Antibody Fv variants against ribosomal silencing factor RsfS

Target, RsfS from Acidimicrobiia (residues written without a prefix): MASVRQASPVSSGVHALQPSPTDTGAEVPPLVQAAVDGAAEMSAERIVALDVGDVLAITDWFIIASAPNARRVRRIAELMEAHVKAAGGPGPLRTEGLDEAHWVLLDFGEFVAHIFHEPSREYYDLERLWSDVPRREFG

Starting Fv (heavy chain H:, light chain L:, each numbered sequentially): VH: QVQLQESGPGLVKPSQTLSLTCSFSGFSLDTSWGGVGWIRQPSGKGLEWLAHIYSRDKKFYNPSLKSRLTISKDTSKNQVSLKITSVTAADTAVYFCAHSSIFLPEKYYWGQGTLVTVSS VL: DIQMTQSTSSLSASVGDRVTITCRASQSIGIRLNWYQQKPGKAVKLLIYYADMLASGVPSRFSGSGSGTDYTLTISSLQQEDFATYFCQQLRSLPYTFGQGTKLEIK

Predicted starting complex, target first:
């Protein structure tokens, strides 16, 4: 799916305060932002978005976040789904890992959310595998 | 345990269509992110990436061969097929199928390969 | 298309030697480079993924380095079973091209 910019009507632009001079990350698509907002509402830790679309042919963004326990991980997944739906997006095409909640994968098609129990985030170190793509950090 | 096995005709005459099948186990194309790709190797030469098919029927082809290639899947049989039309002697090669998980790339599985000879 | 070049087509070495095999990309591919081992009649085996990460089950005498356009595979102490052909492959952009291969032969 296209982002809100190039092929869209010019009136669709969002006018935020002037970006920080140190902001080098690409703006995230609206549905990615919605998922991030859902994770932030449930106090997910170290929320990052990775712009993988130039390297990975089948999706455009990863969201990676973590929480200190399985219950919070599941709640983050629920809030991400709810926020994406509220923003007019689809539910996940596929959800994996929800029962044990060590690594939950929500496949929204155009982006994939990875919600980790914190020790599992360190163990799998998924971000190292994508250290060469643009990233945006959210709190 | 992930395993892949290629099967093909062995011998194909020039101008015919070459059909190859990759049969796999240990993953499902519907639920796996890695998809299945095809690579070939002419005798004594390097490897050439041909095509890849992912879940949701996303297909990618080597641009230099795209007009002659068709990749397809049969998820109920755990099979991926590749067709190459209008073959010539240049298509003589060992053909491999392969699978990796995008999220666990330390595991990348190749089949044993199947030799296809194009001979008149 | 991104071209991958392995400047050396064959190397002769002895058991115990340190061996370095190189691969160069025609444009930046970041960390998106894999190394494979191929022996006649055997399945291709992944050795190193994403430039420097050791694949599952691969001995620690194998290591990879590099980023951008220049990459190396190193075998720190060559073993009898390491005589094979070694290929690099870029995974930065389609088509995912391979180097021509470097055959490592016993001296």

The structures and binding effects described here may be plausible, but all are computed and none is measured.

Round 1. H:D30S/H:W33G/H:I102V is likely a large setback. In the starting design, H:D30 makes a backbone hydrogen bond to R94, H:W33 lies against I58, T59, R94, D107 and V112, and H:I102 touches L56 and I58. All three swaps shrink a side chain, so lost packing may contribute. The variant cannot be placed reliably on the target, however, and no single swap can be blamed.

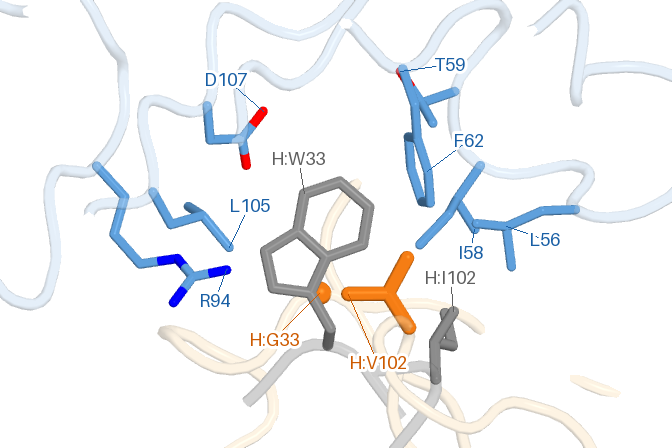
H:W33G and H:I102V near L56, I58, R94 and D107, with old side chains gray, new ones orange and target residues blue. In every panel, a dashed line is a polar contact in that particular model; the text follows the consensus of the predictions, so the two can differ.

Round 2. The interaction made by the H:R56Y variant is predicted to lose strength against the running best, still the starting design. The arginine rests on L93, whereas the tyrosine packs against neighboring R94 and hydrogen bonds to it. The binder shifts, and H:F60 picks up I58. These added contacts do not explain the loss, though the shift may mean a poorer overall fit.

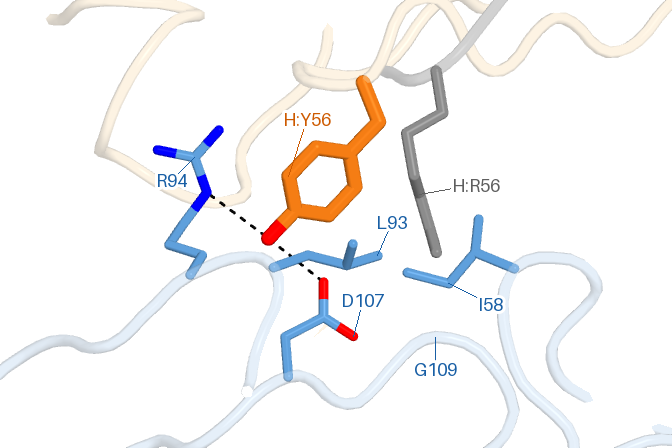
H:R56Y beside target residues L93, R94 and D107.

Round 3. For the binder carrying H:T31V/H:F60Y/L:R92M, the modelled association is disfavored relative to the running best. Position H:31 still only grazes R94 and E96, and the ring at H:60 stays on A57. L:M92 keeps V55 but lacks the arginine's packing on D54 and its hydrogen bond to that backbone. Elsewhere, H:R56 gains a salt bridge with D107, while L:I31 leaves D132 and L:M53 leaves L129. The light-chain losses are a plausible cause, but the swaps are not separated.

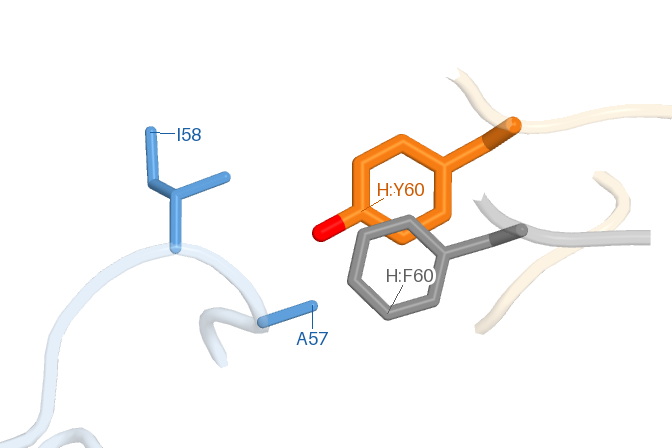
H:F60Y with target residues A57 and I58.

Round 4. L:I29H is likely a setback. Either residue at this CDR-L1 position hardly reaches D132, and the changes appear around it. L:I31 loses D132 and L:R92 loses its bond to the D54 backbone, although L:Y50 gains one to the L129 backbone. The isoleucine may support the loop's shape in a way that the more polar histidine cannot.

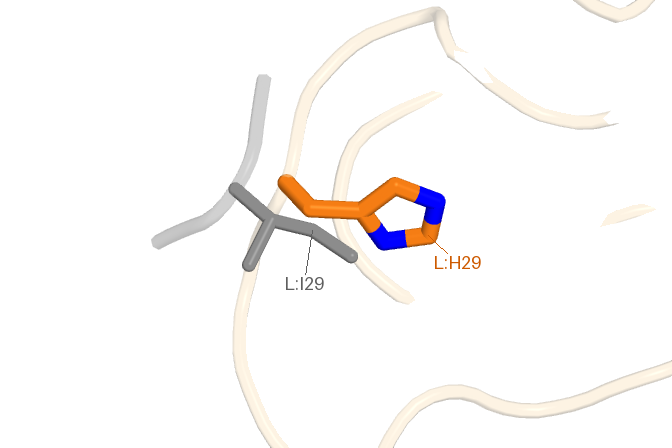
L:I29H, with no target residue near enough to draw.

Round 5. The interaction made by the H:W33G/H:R56Y/L:M53N variant is predicted to gain strength, and it becomes the running best. Glycine gives up the tryptophan's broad contact and only brushes I58. Its neighbor H:S32 now makes a backbone hydrogen bond to E96, bonds to D107 and touches L105, suggesting that removing the bulky ring lets CDR-H1 settle against the target's strands. H:Y56 covers both L93 and R94. L:N53 trades methionine's packing on R128 and L129 for a hydrogen bond to R128, whose salt bridge with L:D52 is lost. H:R56Y fares worse alone in round 2, so its effect either depends on its companions or is outweighed by them.

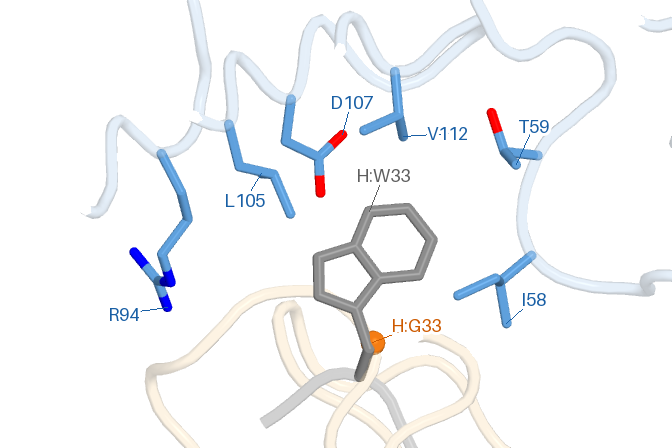
H:W33G among target residues I58, T59, R94, L105, D107 and V112.

Round 6. For the binder carrying H:L104N, the computed association is on par with the running best. The leucine touches W103 and Y124, while the asparagine finds no lasting partner. Packing is also lost between H:F103 and W103, H:P105 and L129, and H:S32 and L105. In exchange, H:S32 reaches R94, L:I31 reaches L129, and L:D52 regains its salt bridge with R128. These changes may cancel, and the swap is not kept.

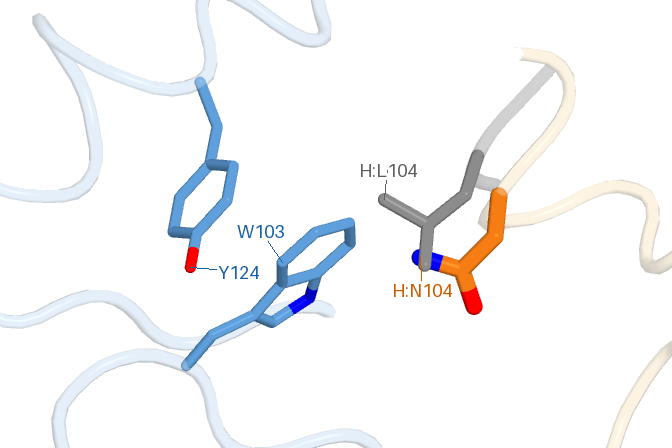
H:L104N next to target residues W103 and Y124.

Round 7. L:R92I is likely a setback. Isoleucine preserves the contact with V55 but loses both the packing on D54 and the hydrogen bond to its backbone. This target loop seems to suit arginine, whose long aliphatic stem can pack while its tip donates a hydrogen bond.

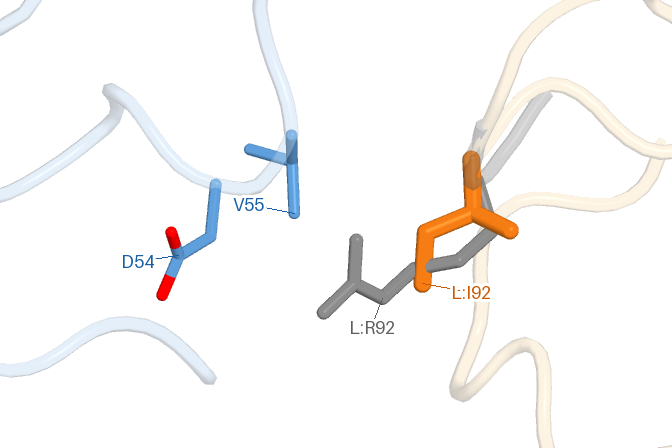
L:R92I near D54 and V55, with the old binder laid onto the new pose.

Round 8. The interaction made by the H:D30Y/H:Y54V/H:K58F variant is expected to lose much of its strength against the running best. Before the swaps, H:D30 has its backbone bond to R94, H:Y54 and H:K58 both lean on target I58, and the lysine also bonds to that residue's backbone. No dependable complex emerges afterward. Valine has less reach than tyrosine and the phenylalanine side chain cannot donate a hydrogen bond, so a poorer hold on I58 is one possible cause.

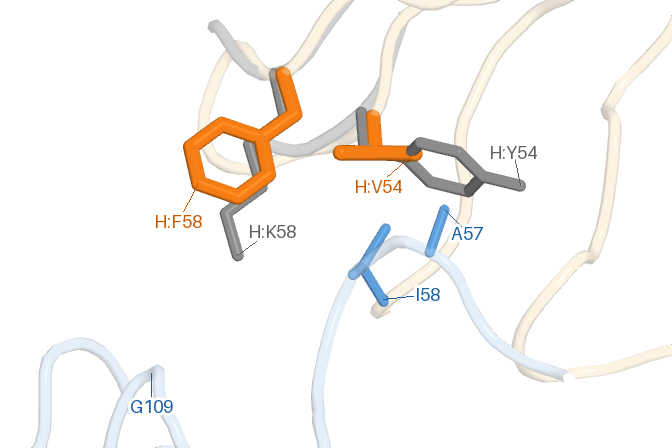
H:K58F and H:Y54V near A57, I58 and G109, with the variant laid onto the earlier design's pose.

Round 9. For the binder carrying L:R32Y, the predicted association is strongly disfavored relative to the running best. The arginine packs against V55 and W130, hydrogen bonds to the L129 backbone and forms a salt bridge with D132. The variant's placement is too uncertain to assign contacts. A rigid, neutral ring cannot replace the charge pair and probably fits this site poorly.

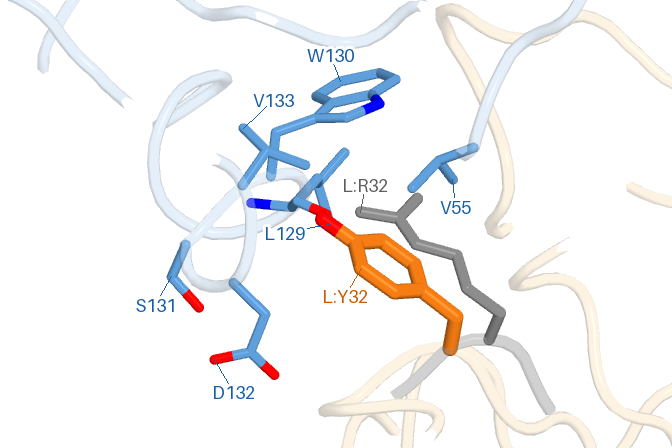
L:R32Y with target residues V55, L129, W130 and D132.

Round 10. L:R32I is likely a setback. Isoleucine packs against L129 and W130 but makes neither of the arginine's polar interactions. The binder moves, bringing H:L104 and H:E106 onto A7, with H:E106 also bonding to the S8 backbone. Meanwhile H:K58 loses its bond to I58, H:F103 leaves W103 and H:P105 leaves L129. Together with round 9, this suggests that nonpolar contact alone is not enough at L:32.

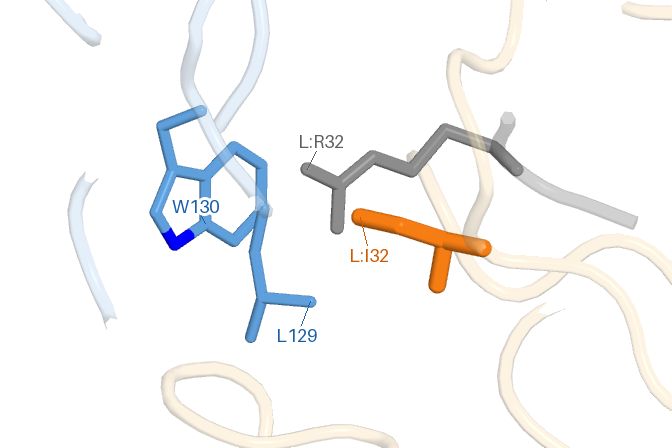
L:R32I beside L129 and W130, with the old binder laid onto the new pose.

Round 11. The interaction made by the H:Y56E/L:R32H/L:R92Y variant is predicted to be far weaker than that of the running best. The swaps remove the ring lying on L93 and R94, along with the arginines that engage D132 and D54. No reliable binding geometry remains to inspect. Replacing either arginine alone is already unfavorable in earlier rounds, so their loss probably contributes, while the glutamate's share is unknown.

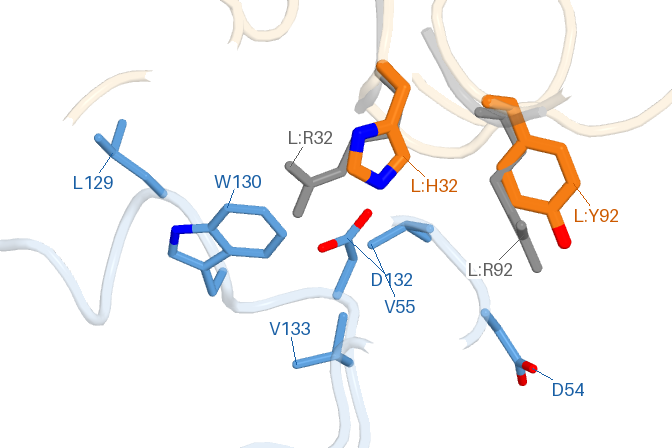
L:R32H and L:R92Y near D54, V55, W130 and D132, with the variant laid onto the earlier design's pose.

Round 12. For the binder carrying H:I102V, the modelled association is favored over the running best, and the swap is carried forward. Valine touches L56 and I58 just as isoleucine does, so the contacts do not explain the gain. A branched side chain one carbon smaller may sit more easily against this hydrophobic loop. The same swap is part of round 1, which shows how little a combined result says about each member.

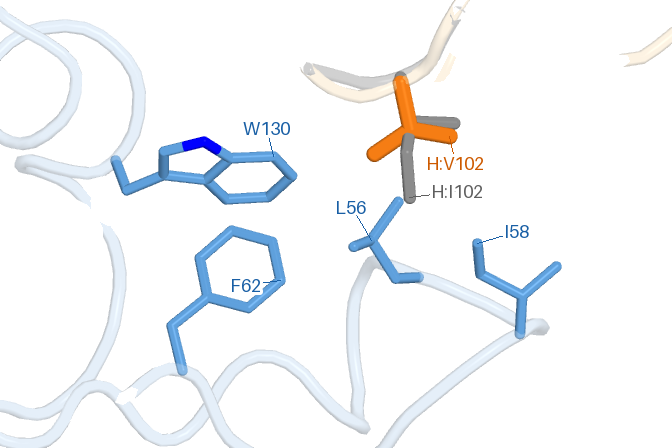
H:I102V among target residues L56, I58, F62 and W130.

Round 13. L:Y50V/L:L91F/L:R92N is likely a large setback. L:V50 still meets L129, but L:F91 loses the leucine's faint contact with V55, and L:N92 gives up D54 and only skims V55. The binder shifts, separating L:I31 from D132 and L:Y49 from L129 and breaking the bond from L:N53 to R128. The light chain appears to loosen broadly, with no one swap isolated as the cause.

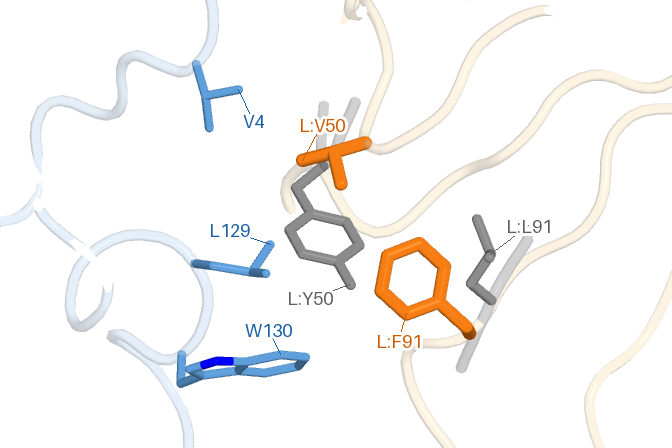
L:Y50V and L:L91F with target residues V4, L129 and W130.

Round 14. The interaction made by the H:G34V variant gains predicted strength, making it the new running best. Neither glycine nor valine holds a steady contact with the target, and the only contact change is that L:R32 leaves V55, which does not account for the gain. Valine restricts the backbone more than glycine does and might steady CDR-H1.

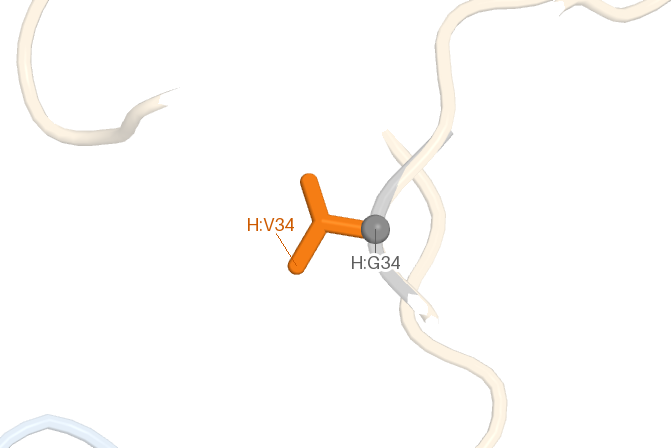
H:G34V, with no target residue close enough to show.

Round 15. For the binder carrying H:S32F/H:F60G/H:K107V, the computed association is strongly disfavored relative to the running best. H:F32 keeps the backbone bond to E96 and spreads over I58, L105, D107 and V112, but loses serine's hydrogen bond to D107. H:G60 abandons A57 and I58, and H:107 has no stable contact before or after. As the binder shifts, H:V102 gains W130, L:R32 regains V55 and H:F103 trades V112 for L126, while H:L104 comes off W103 and L:R92 stops packing on D54. Covering the D107 carboxylate without a donor and deleting the H:60 ring could both be costly.

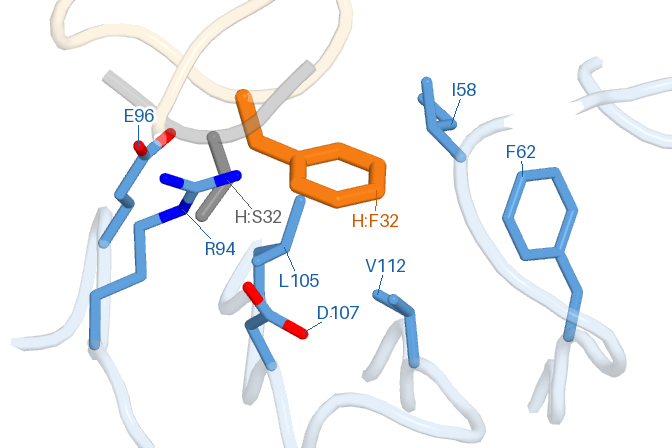
H:S32F among target residues I58, E96, L105, D107 and V112.

Round 16. H:Y56F is likely a wash. Phenylalanine lies on L93 and R94 as tyrosine does, and the salt bridge from L:D52 to R128 returns. The ring appears to supply the contact, with little need for the hydroxyl. The running best keeps tyrosine.

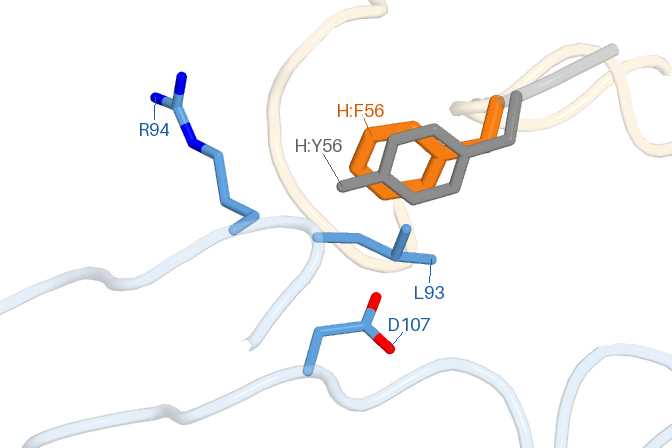
H:Y56F near L93, R94 and D107, with the old binder laid onto the new pose.

Round 17. The interaction made by the L:R92L variant is expected to lose strength against the running best. Like isoleucine in round 7, leucine retains V55 but loses both interactions with D54. L:D52 recovers its salt bridge with R128, apparently without making up the difference.

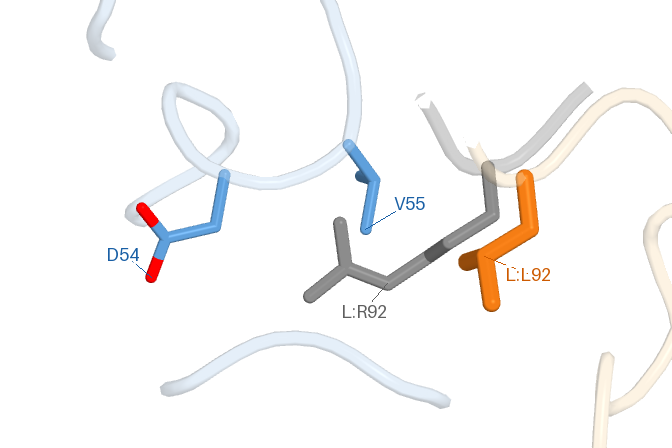
L:R92L beside target residues D54 and V55.

The best design overall comes from round 14 and carries H:W33G/H:G34V/H:R56Y/H:I102V/L:M53N. It is predicted to bind far better than the start, and its interface is modelled with confidence.

Final sequence: VH: QVQLQESGPGLVKPSQTLSLTCSFSGFSLDTSGVGVGWIRQPSGKGLEWLAHIYSYDKKFYNPSLKSRLTISKDTSKNQVSLKITSVTAADTAVYFCAHSSVFLPEKYYWGQGTLVTVSS VL: DIQMTQSTSSLSASVGDRVTITCRASQSIGIRLNWYQQKPGKAVKLLIYYADNLASGVPSRFSGSGSGTDYTLTISSLQQEDFATYFCQQLRSLPYTFGQGTKLEIK

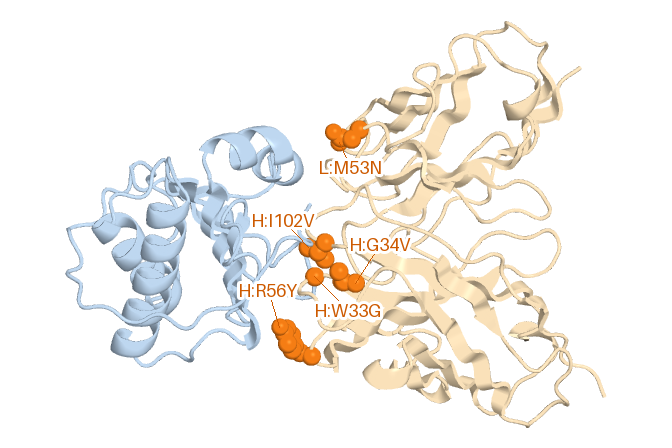
The whole final complex, with the target pale blue, the binder pale orange and side chains that differ from the start as orange spheres.

Against RsfS, the predictions favor hydrophobic packing combined with specific polar contacts. The clearest preferences are for arginine at L:32, pairing with D132 and the L129 backbone, and at L:92, reaching the D54 backbone. Every variant that replaces either fares worse. Also on the light chain, L:Y49 and L:Y50 rest on helix residue L129, and L:N53 bonds to R128.

On the heavy chain, the favored design sets aromatic H:F103 against strand residues F62, W103, L105, V112 and H114, although no swap tests it. The loop from L56 to I58 is held by H:Y54, H:K58, H:F60 and H:V102, where valine is preferred to isoleucine. In CDR-H1, the predictions favor a small hydrogen-bonding serine at H:32 beside glycine at H:33, both judged only in combined swaps, followed by valine at H:34. In that setting, either tyrosine or phenylalanine serves at H:56. Position H:104 tolerates asparagine in the one variant tried.

The predictions argue against trading the two arginines for hydrophobic or aromatic residues, placing histidine at L:29 and, less certainly, stripping the CDR-H2 side chains around I58. Added contacts alone do not signal a better design, and positions with little or no target contact, such as L:29 and H:34, can still move the predicted affinity.